The starting design was a nanobody of 118 residues, directed at a Schlafen AlbA-2 domain-containing protein from the TACK group of archaea. All structures and binding effects described here come from computational prediction, and none was measured.

Target sequence: MIKLNKDDQCGIKMNAEELVRRISRGENLHTEFKENVENPESLAKSIVCFANTDGGQIIVGVSRNGEIIGVKDLDYLERLVDDVAFKCEPPVTVVVETVEIEGKKIVLVINVRSGLALTFIPSLIGPSG

Starting nanobody: QVQLVESGGGLVQPGGSLRLSCAASGFTFSDYDMNWYRQVPGQGLEWVTSINPGGDTQYADSVKGRFTVSRDNPKSTVSLQMNSLKPEDTGVYYCMAYNFRDIDGDHWGQGTQVTVSS

Modelled complex:
Amino acid sequence: MIKLNKDDQCGIKMNAEELVRRISRGENLHTEFKENVENPESLAKSIVCFANTDGGQIIVGVSRNGEIIGVKDLDYLERLVDDVAFKCEPPVTVVVETVEIEGKKIVLVINVRSGLALTFIPSLIGPSG
Amino acid sequence: QVQLVESGGGLVQPGGSLRLSCAASGFTFSDYDMNWYRQVPGQGLEWVTSINPGGDTQYADSVKGRFTVSRDNPKSTVSLQMNSLKPEDTGVYYCMAYNFRDIDGDHWGQGTQVTVSS
Repeated sequence: MIKLNKDDQCGIKMNAEELVRRISRGENLHTEFKENVENPESLAKSIVCFANTDGGQIIVGVSRNGEIIGVKDLDYLERLVDDVAFKCEPPVTVVVETVEIEGKKIVLVINVRSGLALTFIPSLIGPSG
Repeated sequence: QVQLVESGGGLVQPGGSLRLSCAASGFTFSDYDMNWYRQVPGQGLEWVTSINPGGDTQYADSVKGRFTVSRDNPKSTVSLQMNSLKPEDTGVYYCMAYNFRDIDGDHWGQGTQVTVSS
């Protein structure tokens, strides 16, 4: 039996205090902020970029200045992430977490690990919207 | 406790067929993407095919038209029908379960050997 690398299966549960601290540090090579996701191609590019490098987080509901806006339609966003990740070639496995801040704002954290092989952006059918 | 058990491997001649099965337990099977990977001797792990909860499928170019993935959610099984087998299909085939909300990551079976040889 081949022993598979368990380090590729790690998710970290994020609490609101840790998320706020991470947002305050700003974007970097492993962290991208998105206010919203209107274009599945943009999301696919971000996912593929992290999959082809050292992995990273896409934090949705946050402006480029670090202002926490929150996501409007969480169910739609989660389904879009799942669909986009699946349609990558090969499919990208991501782990998504939701964090509630200030009692009403929901921030979505998309954790993308480094892939096993080079990943290509899919030919996407646009979301209904 | 999550468990995935592959079966159906064996020795087959080139051009032959095999059907692999993966029995799953310990999670809500209908919510998970199910995936087949293979370990080819002397090479790394290679993605073969995936099927999501809605039944959408993706295939590696090397197996398109020859392999068909399917799932039976009531029985918590995913299957891989392999036709027109080639020697380069030889390897250990692993079933993998993935859901983007599962912070424990990917769940892997122990594998089943497929050998395509004259």

Residues are numbered sequentially along each chain, not by an antibody scheme. In CDR2, the binder's S50, N52, D56 and Q58 gathered around F86, on a target helix, and Q58 hydrogen-bonded to the backbone there. CDR3 lay along a target strand, where the binder's Y98 and F100 hydrogen-bonded to the backbone of V94 and V96. The binder's R101 and D106 formed salt bridges with the target's E78 and R113, respectively.

The framework also took part, with Y37 and L45 against the target's L116, and W47 over its P90 and P91. In CDR1, D33 sat near the like-charged D82 of the target. Each step was made on the best design up to that point, called the current lead.

## Step 1: N52G+D102G

The binder's N52 rested against the target's F86, while D102 only grazed the target's V95. With both changed to glycine, the design was far less likely to bind, by the model, and had no reliable placement. Glycine removes side-chain contact and makes a loop more flexible, and either effect may have mattered.

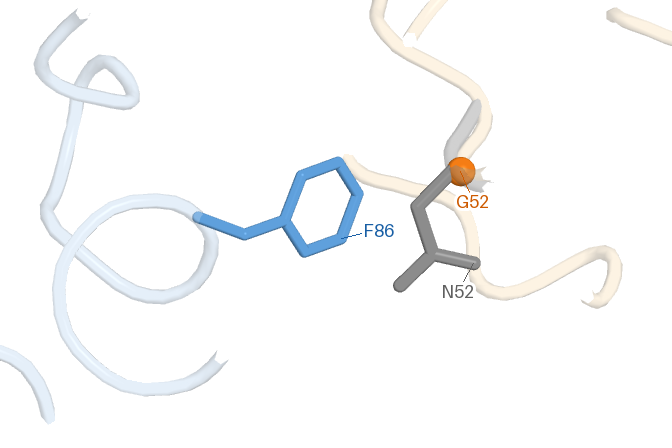
N52G beside the target's F86, with the variant laid onto the earlier pose; in close-ups the old side chain is gray, the new one orange and the target's residues blue. Here and below, any dashes link polar atoms that lie close in one sampled model; the text goes by what most predictions agree on, which may be fewer bonds.

## Step 2: I103P+G105L

In CDR3, I103 brushed the target's G11, K13, V95 and E97, and G105 had no consistent contact. Predicted binding was sharply reduced, with no trustworthy pose. So little contact was at stake that loop shape is the likelier cause: proline restricts the backbone, and leucine lacks glycine's freedom.

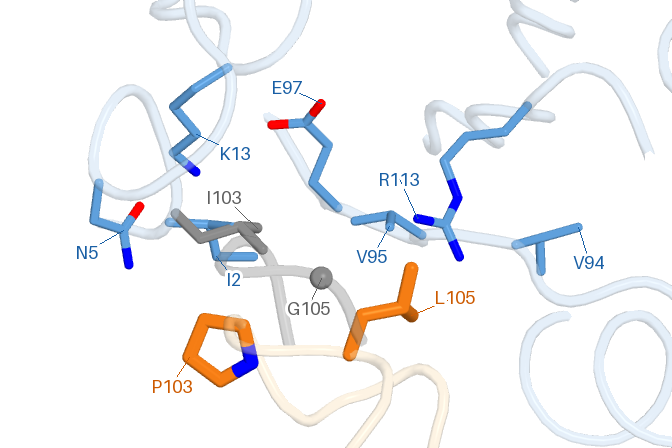
I103P+G105L, with target residues including K13, V95 and E97.

## Step 3: S50N+Y98I

The binder's S50 lay against the target's F86. Y98 covered the target's T93 and V94 and hydrogen-bonded to the V94 backbone. The variant came out far behind in the prediction and could not be placed with confidence. Asparagine may have crowded F86, or isoleucine may have been a poor replacement for a flat ring along the strand.

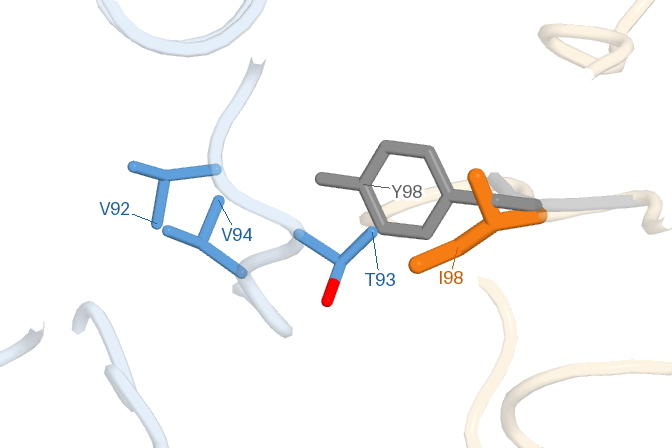
Y98I near the target's V92, T93 and V94, with the variant laid onto the earlier pose.

## Step 4: N52V+R101K

These substitutions changed N52, next to the target's F86, and R101, the partner of the target's E78. The result was expected to be a much weaker binder, and its position was uncertain. Lysine keeps the positive charge, so suspicion fell more on the branched valine, although the two were not separated.

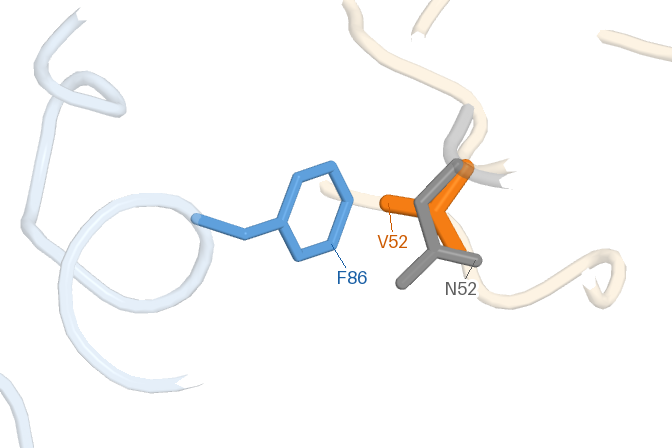
N52V beside the target's F86, with the variant laid onto the earlier pose.

## Step 5: D102M+G105Q

The binder's D102 made only glancing contact with the target's V95, and G105 had no regular partner. Replacing them was expected to hurt badly, and no dependable pose emerged. The original contacts do not explain this, though an altered CDR3 shape might.

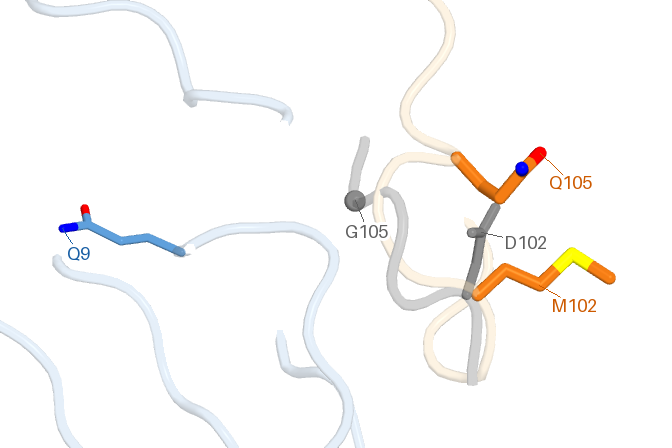
D102M+G105Q, shown with the target's Q9.

## Step 6: Q58L+G105I

The binder's Q58 hydrogen-bonded to the backbone of the target's F86, K87 and C88, and leaned on F86 and P91. G105 had no lasting contact. By the model, this variant was much less likely to bind and had no convincing placement. Leucine cannot replace the amide's hydrogen bonds, a plausible cost, but isoleucine at 105 could also have contributed.

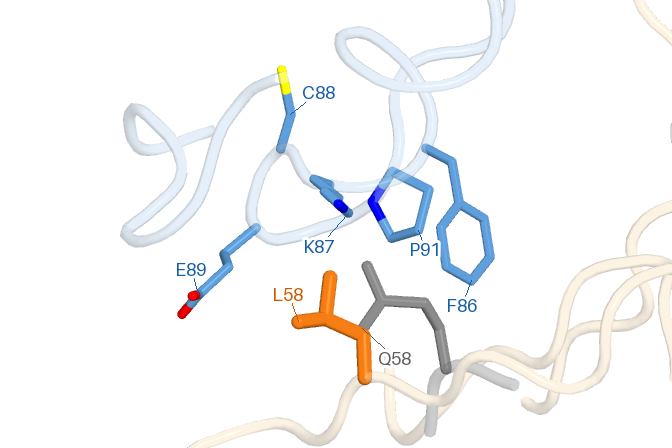
Q58L, with the target's F86, K87, C88, E89 and P91.

## Step 7: Y98D+N99K

Y98 lay along the target's T93 and V94, while its neighbor N99 made no stable contact. Predicted binding fell steeply, and the pose was left unresolved. Aspartate removes the ring and would bring a charge to a partly nonpolar surface. The effect of the lysine could not be told apart.

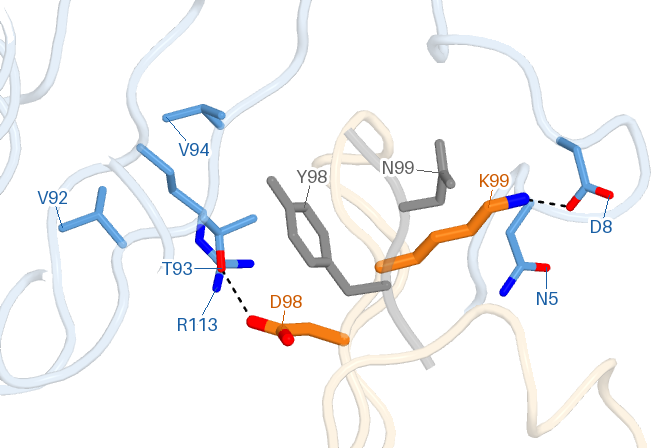
Y98D+N99K, with target residues including V92, T93, V94 and R113.

## Step 8: I51Y+Q58I

The binder's I51 only skimmed the target's F86, whereas Q58 hydrogen-bonded to the backbone from F86 to C88. The pair came out far behind in the prediction, without a credible pose. As in step 6, position 58 had lost its polar group. The bulky tyrosine might also have disturbed CDR2.

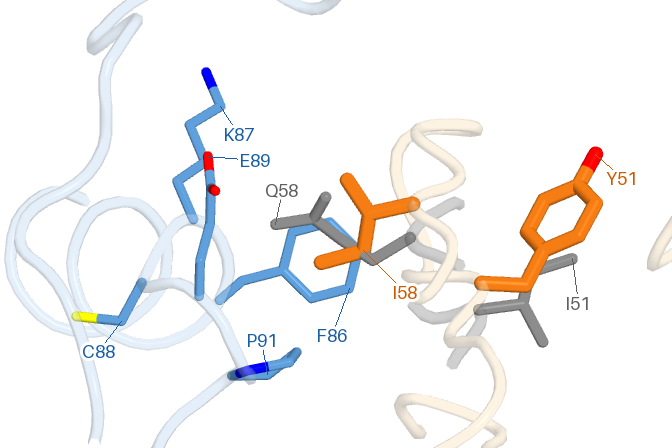
I51Y+Q58I, with the target's F86, K87, C88, E89 and P91.

## Step 9: R101K+D106E

R101 formed a salt bridge with the target's E78, and D106 with the target's R113. Predicted binding was improved, and this variant became the current lead, carrying both substitutions forward.

Both salt bridges survived. K101 also rested against E78, and E106 added a hydrogen bond to the target's T93, while the binder's Q58 lost its bond to the target's C88. Glutamate's extra reach may have let it serve both T93 and R113, but neither substitution was tested alone. The tolerance of K101 here pointed further toward N52V as the problem in step 4.

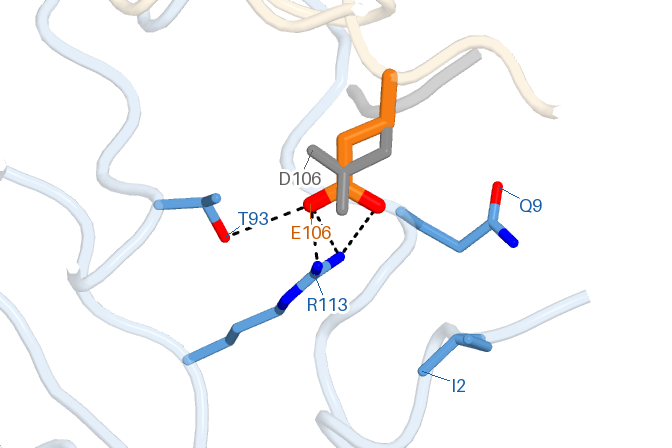
D106E, with the target's I2, Q9, T93 and R113.

## Step 10: S50V+D102E

In the current lead, S50 sat against the target's F86, and D102 was at the margin of the interface. The new design was expected to be a far weaker binder and found no secure placement. Valine, like asparagine earlier, may have been too large beside F86. However, this was also another setback involving D102, even with its charge retained.

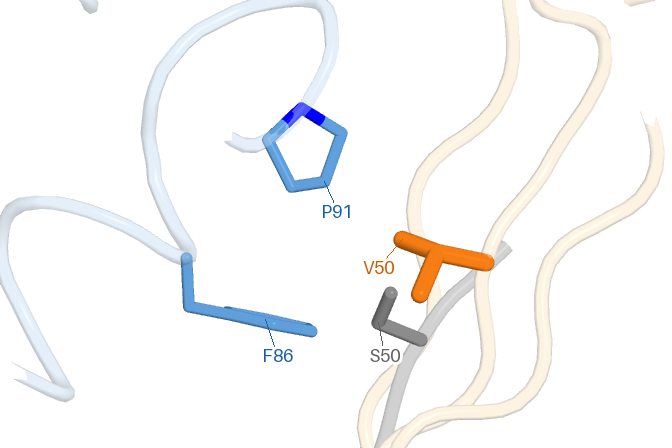
S50V, with the target's F86 and P91.

## Step 11: D56N+Q58T

The binder's D56 touched the target's F86 and G129 and hydrogen-bonded to the G129 backbone. Q58 bonded to the backbone of the target's F86 and K87. Changing both was expected to hurt greatly, and the model gave no firm pose. Threonine is polar but probably too short to reach where glutamine did. Losing the charge at 56 may have added to the cost.

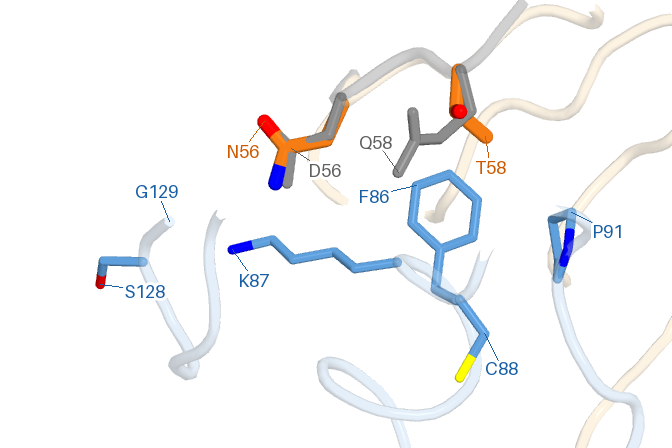
D56N+Q58T, with target residues including F86, K87, P91 and G129.

## Step 12: D33N+F100L

The binder's D33 sat close to the target's negatively charged D82. F100 lay against the target's E78, D82 and V96, with a backbone-to-backbone hydrogen bond to V96. This variant was more likely to bind, by the model, and became the current lead with both substitutions kept.

N33 made light contact with the target's D82 and F86. L100 nestled against the target's D82, V94 and V96 and preserved the backbone bond. Elsewhere, the binder's D56 lost contact with the target's F86, and Y98 lost its contact and hydrogen bond with V94. Relief of charge repulsion at 33 is an attractive explanation for the gain, though the leucine may share the credit.

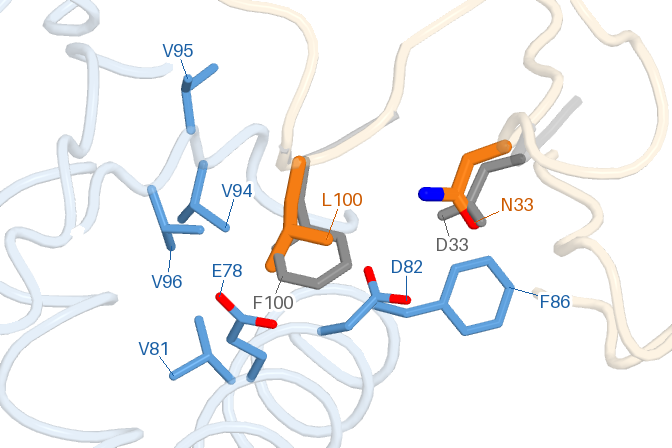
D33N+F100L, with target residues including D82, F86, V94 and V96.

## Step 13: S50F+E106R

S50 adjoined the target's F86, and E106 engaged the target's T93 and R113. Predicted binding was severely reduced, with no reliable pose. Either change offers a reason: phenylalanine is far bulkier than serine, and arginine at 106 would face R113 with a like charge.

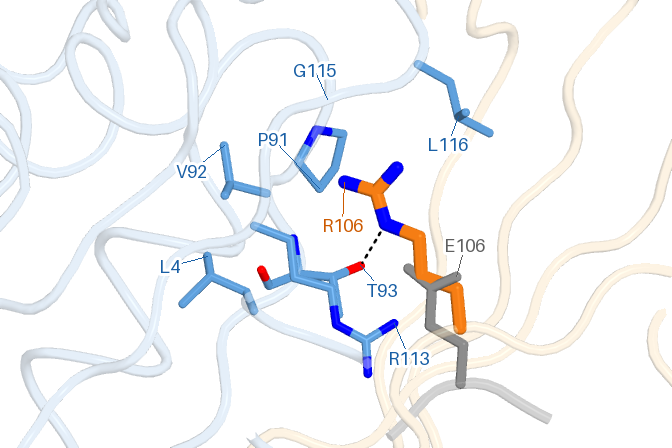
E106R, with target residues including T93, R113 and L116.

## Step 14: L100F+E106N

L100 touched the target's D82, V94 and V96, while E106 held a hydrogen bond to T93 and a salt bridge to R113. Predicted binding was essentially unchanged, and the current lead stayed.

F100 kept the leucine's contacts and also reached the target's E78. N106 retained the bond to T93 but gave up the salt bridge. The binder's D56 regained its contact with the target's F86, and Y98 its contact and hydrogen bond with V94. These gains may have offset the loss, or the salt bridge may have mattered little.

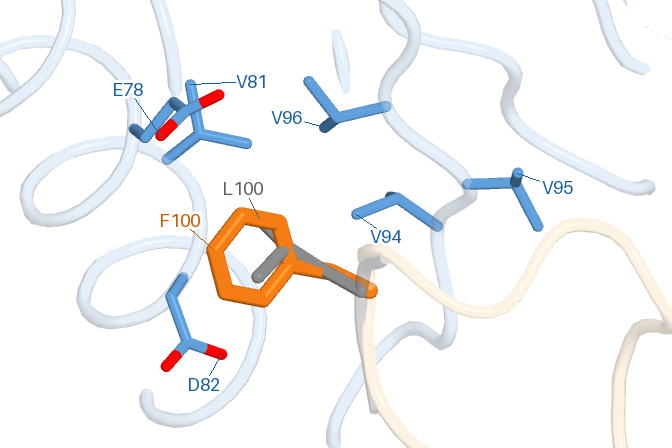
L100F, with target residues including E78, D82, V94 and V96.

## Step 15: L100F+G105F

The binder's L100 sat among the target's D82, V94 and V96, and G105 just brushed V95. The variant came out behind in the prediction and was not carried forward.

F100 again reached the target's E78, and I103 gained contact with the target's G11, but F105 found no consistent partner. Since F100 had been tolerated in step 14, losing the glycine was the likelier cause, although position 106 also differed between those variants.

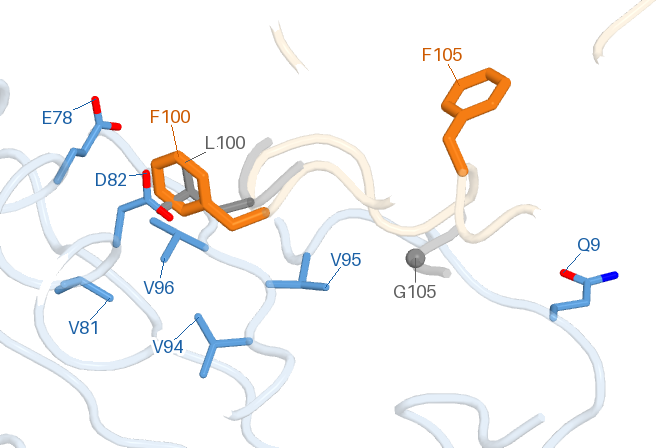
L100F+G105F, with target residues including Q9, E78, V95 and V96.

## Step 16: Y98E+D104N

In the current lead, Y98 rested on the target's T93, and D104 had no persistent contact. The result was expected to be a much weaker binder and was set aside.

E98 still touched T93 and added a hydrogen bond to it, while N104 remained unengaged. The binder shifted, however. I103 moved against the target's V95, Q58 lost its bonds to the target's F86 and K87, and L100 lost contact with D82. The tyrosine ring, also missing in steps 3 and 7, may have helped to hold the binder in position.

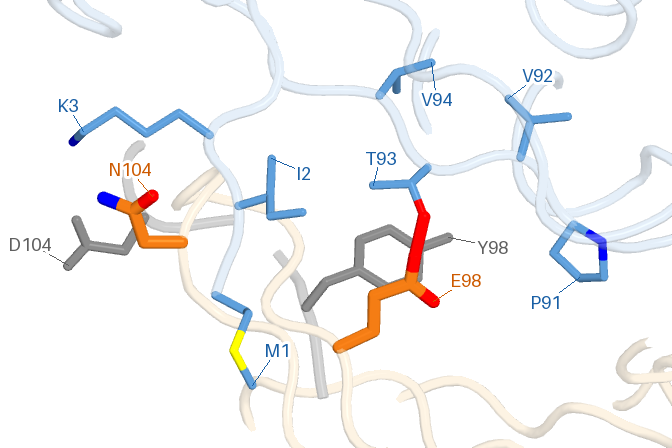
Y98E+D104N, with target residues including P91, V92, T93 and V94.

## What this target wants

The best design overall was the lead from step 12, D33N+F100L+R101K+D106E. It came out far ahead of the start in the prediction, and its modelled interface was moderately confident.

Final nanobody: QVQLVESGGGLVQPGGSLRLSCAASGFTFSDYNMNWYRQVPGQGLEWVTSINPGGDTQYADSVKGRFTVSRDNPKSTVSLQMNSLKPEDTGVYYCMAYNLKDIDGEHWGQGTQVTVSS

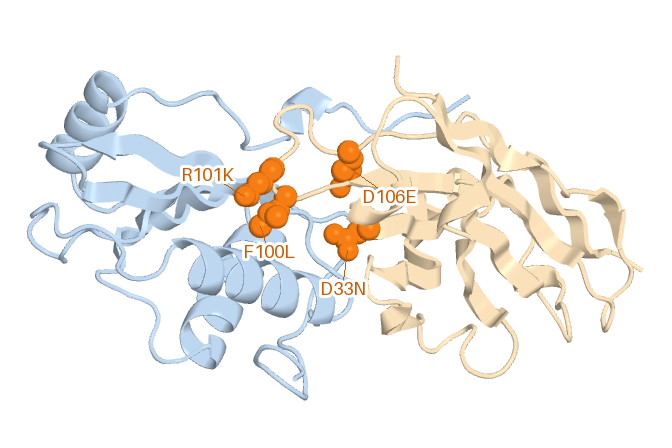
The whole final complex, with the target pale blue, the binder pale orange and the side chains that differ from the start as orange spheres.

Because every step changed two residues, preferences at single positions remain inferences. Around the target's F86, the predictions favored a small serine at binder position 50, asparagine at 52, and glutamine at 58, whose long polar side chain reached the target backbone. The framework residues Y37, L45 and W47 covered the target's L116, P90 and P91 and were never varied.

Along the target strand, the predictions favored tyrosine at binder position 98 and a hydrophobic residue at 100, either leucine or phenylalanine, with its backbone bonded to V96. They also favored a positive residue at 101 facing the target's E78, and a neutral amide at 33 near D82. At 106, the preferred side chain hydrogen-bonded to the target's T93: glutamate also paired with R113, while asparagine was tolerated alongside F100.

The changes to avoid, on these predictions, were added bulk at 50, glycine or valine at 52, shorter or nonpolar side chains at 58, loss of the ring at 98, and a positive charge at 106. Every variant that altered binder positions 102 to 105 also fell behind, so that stretch of CDR3 may matter for loop shape despite its sparse contact with the target.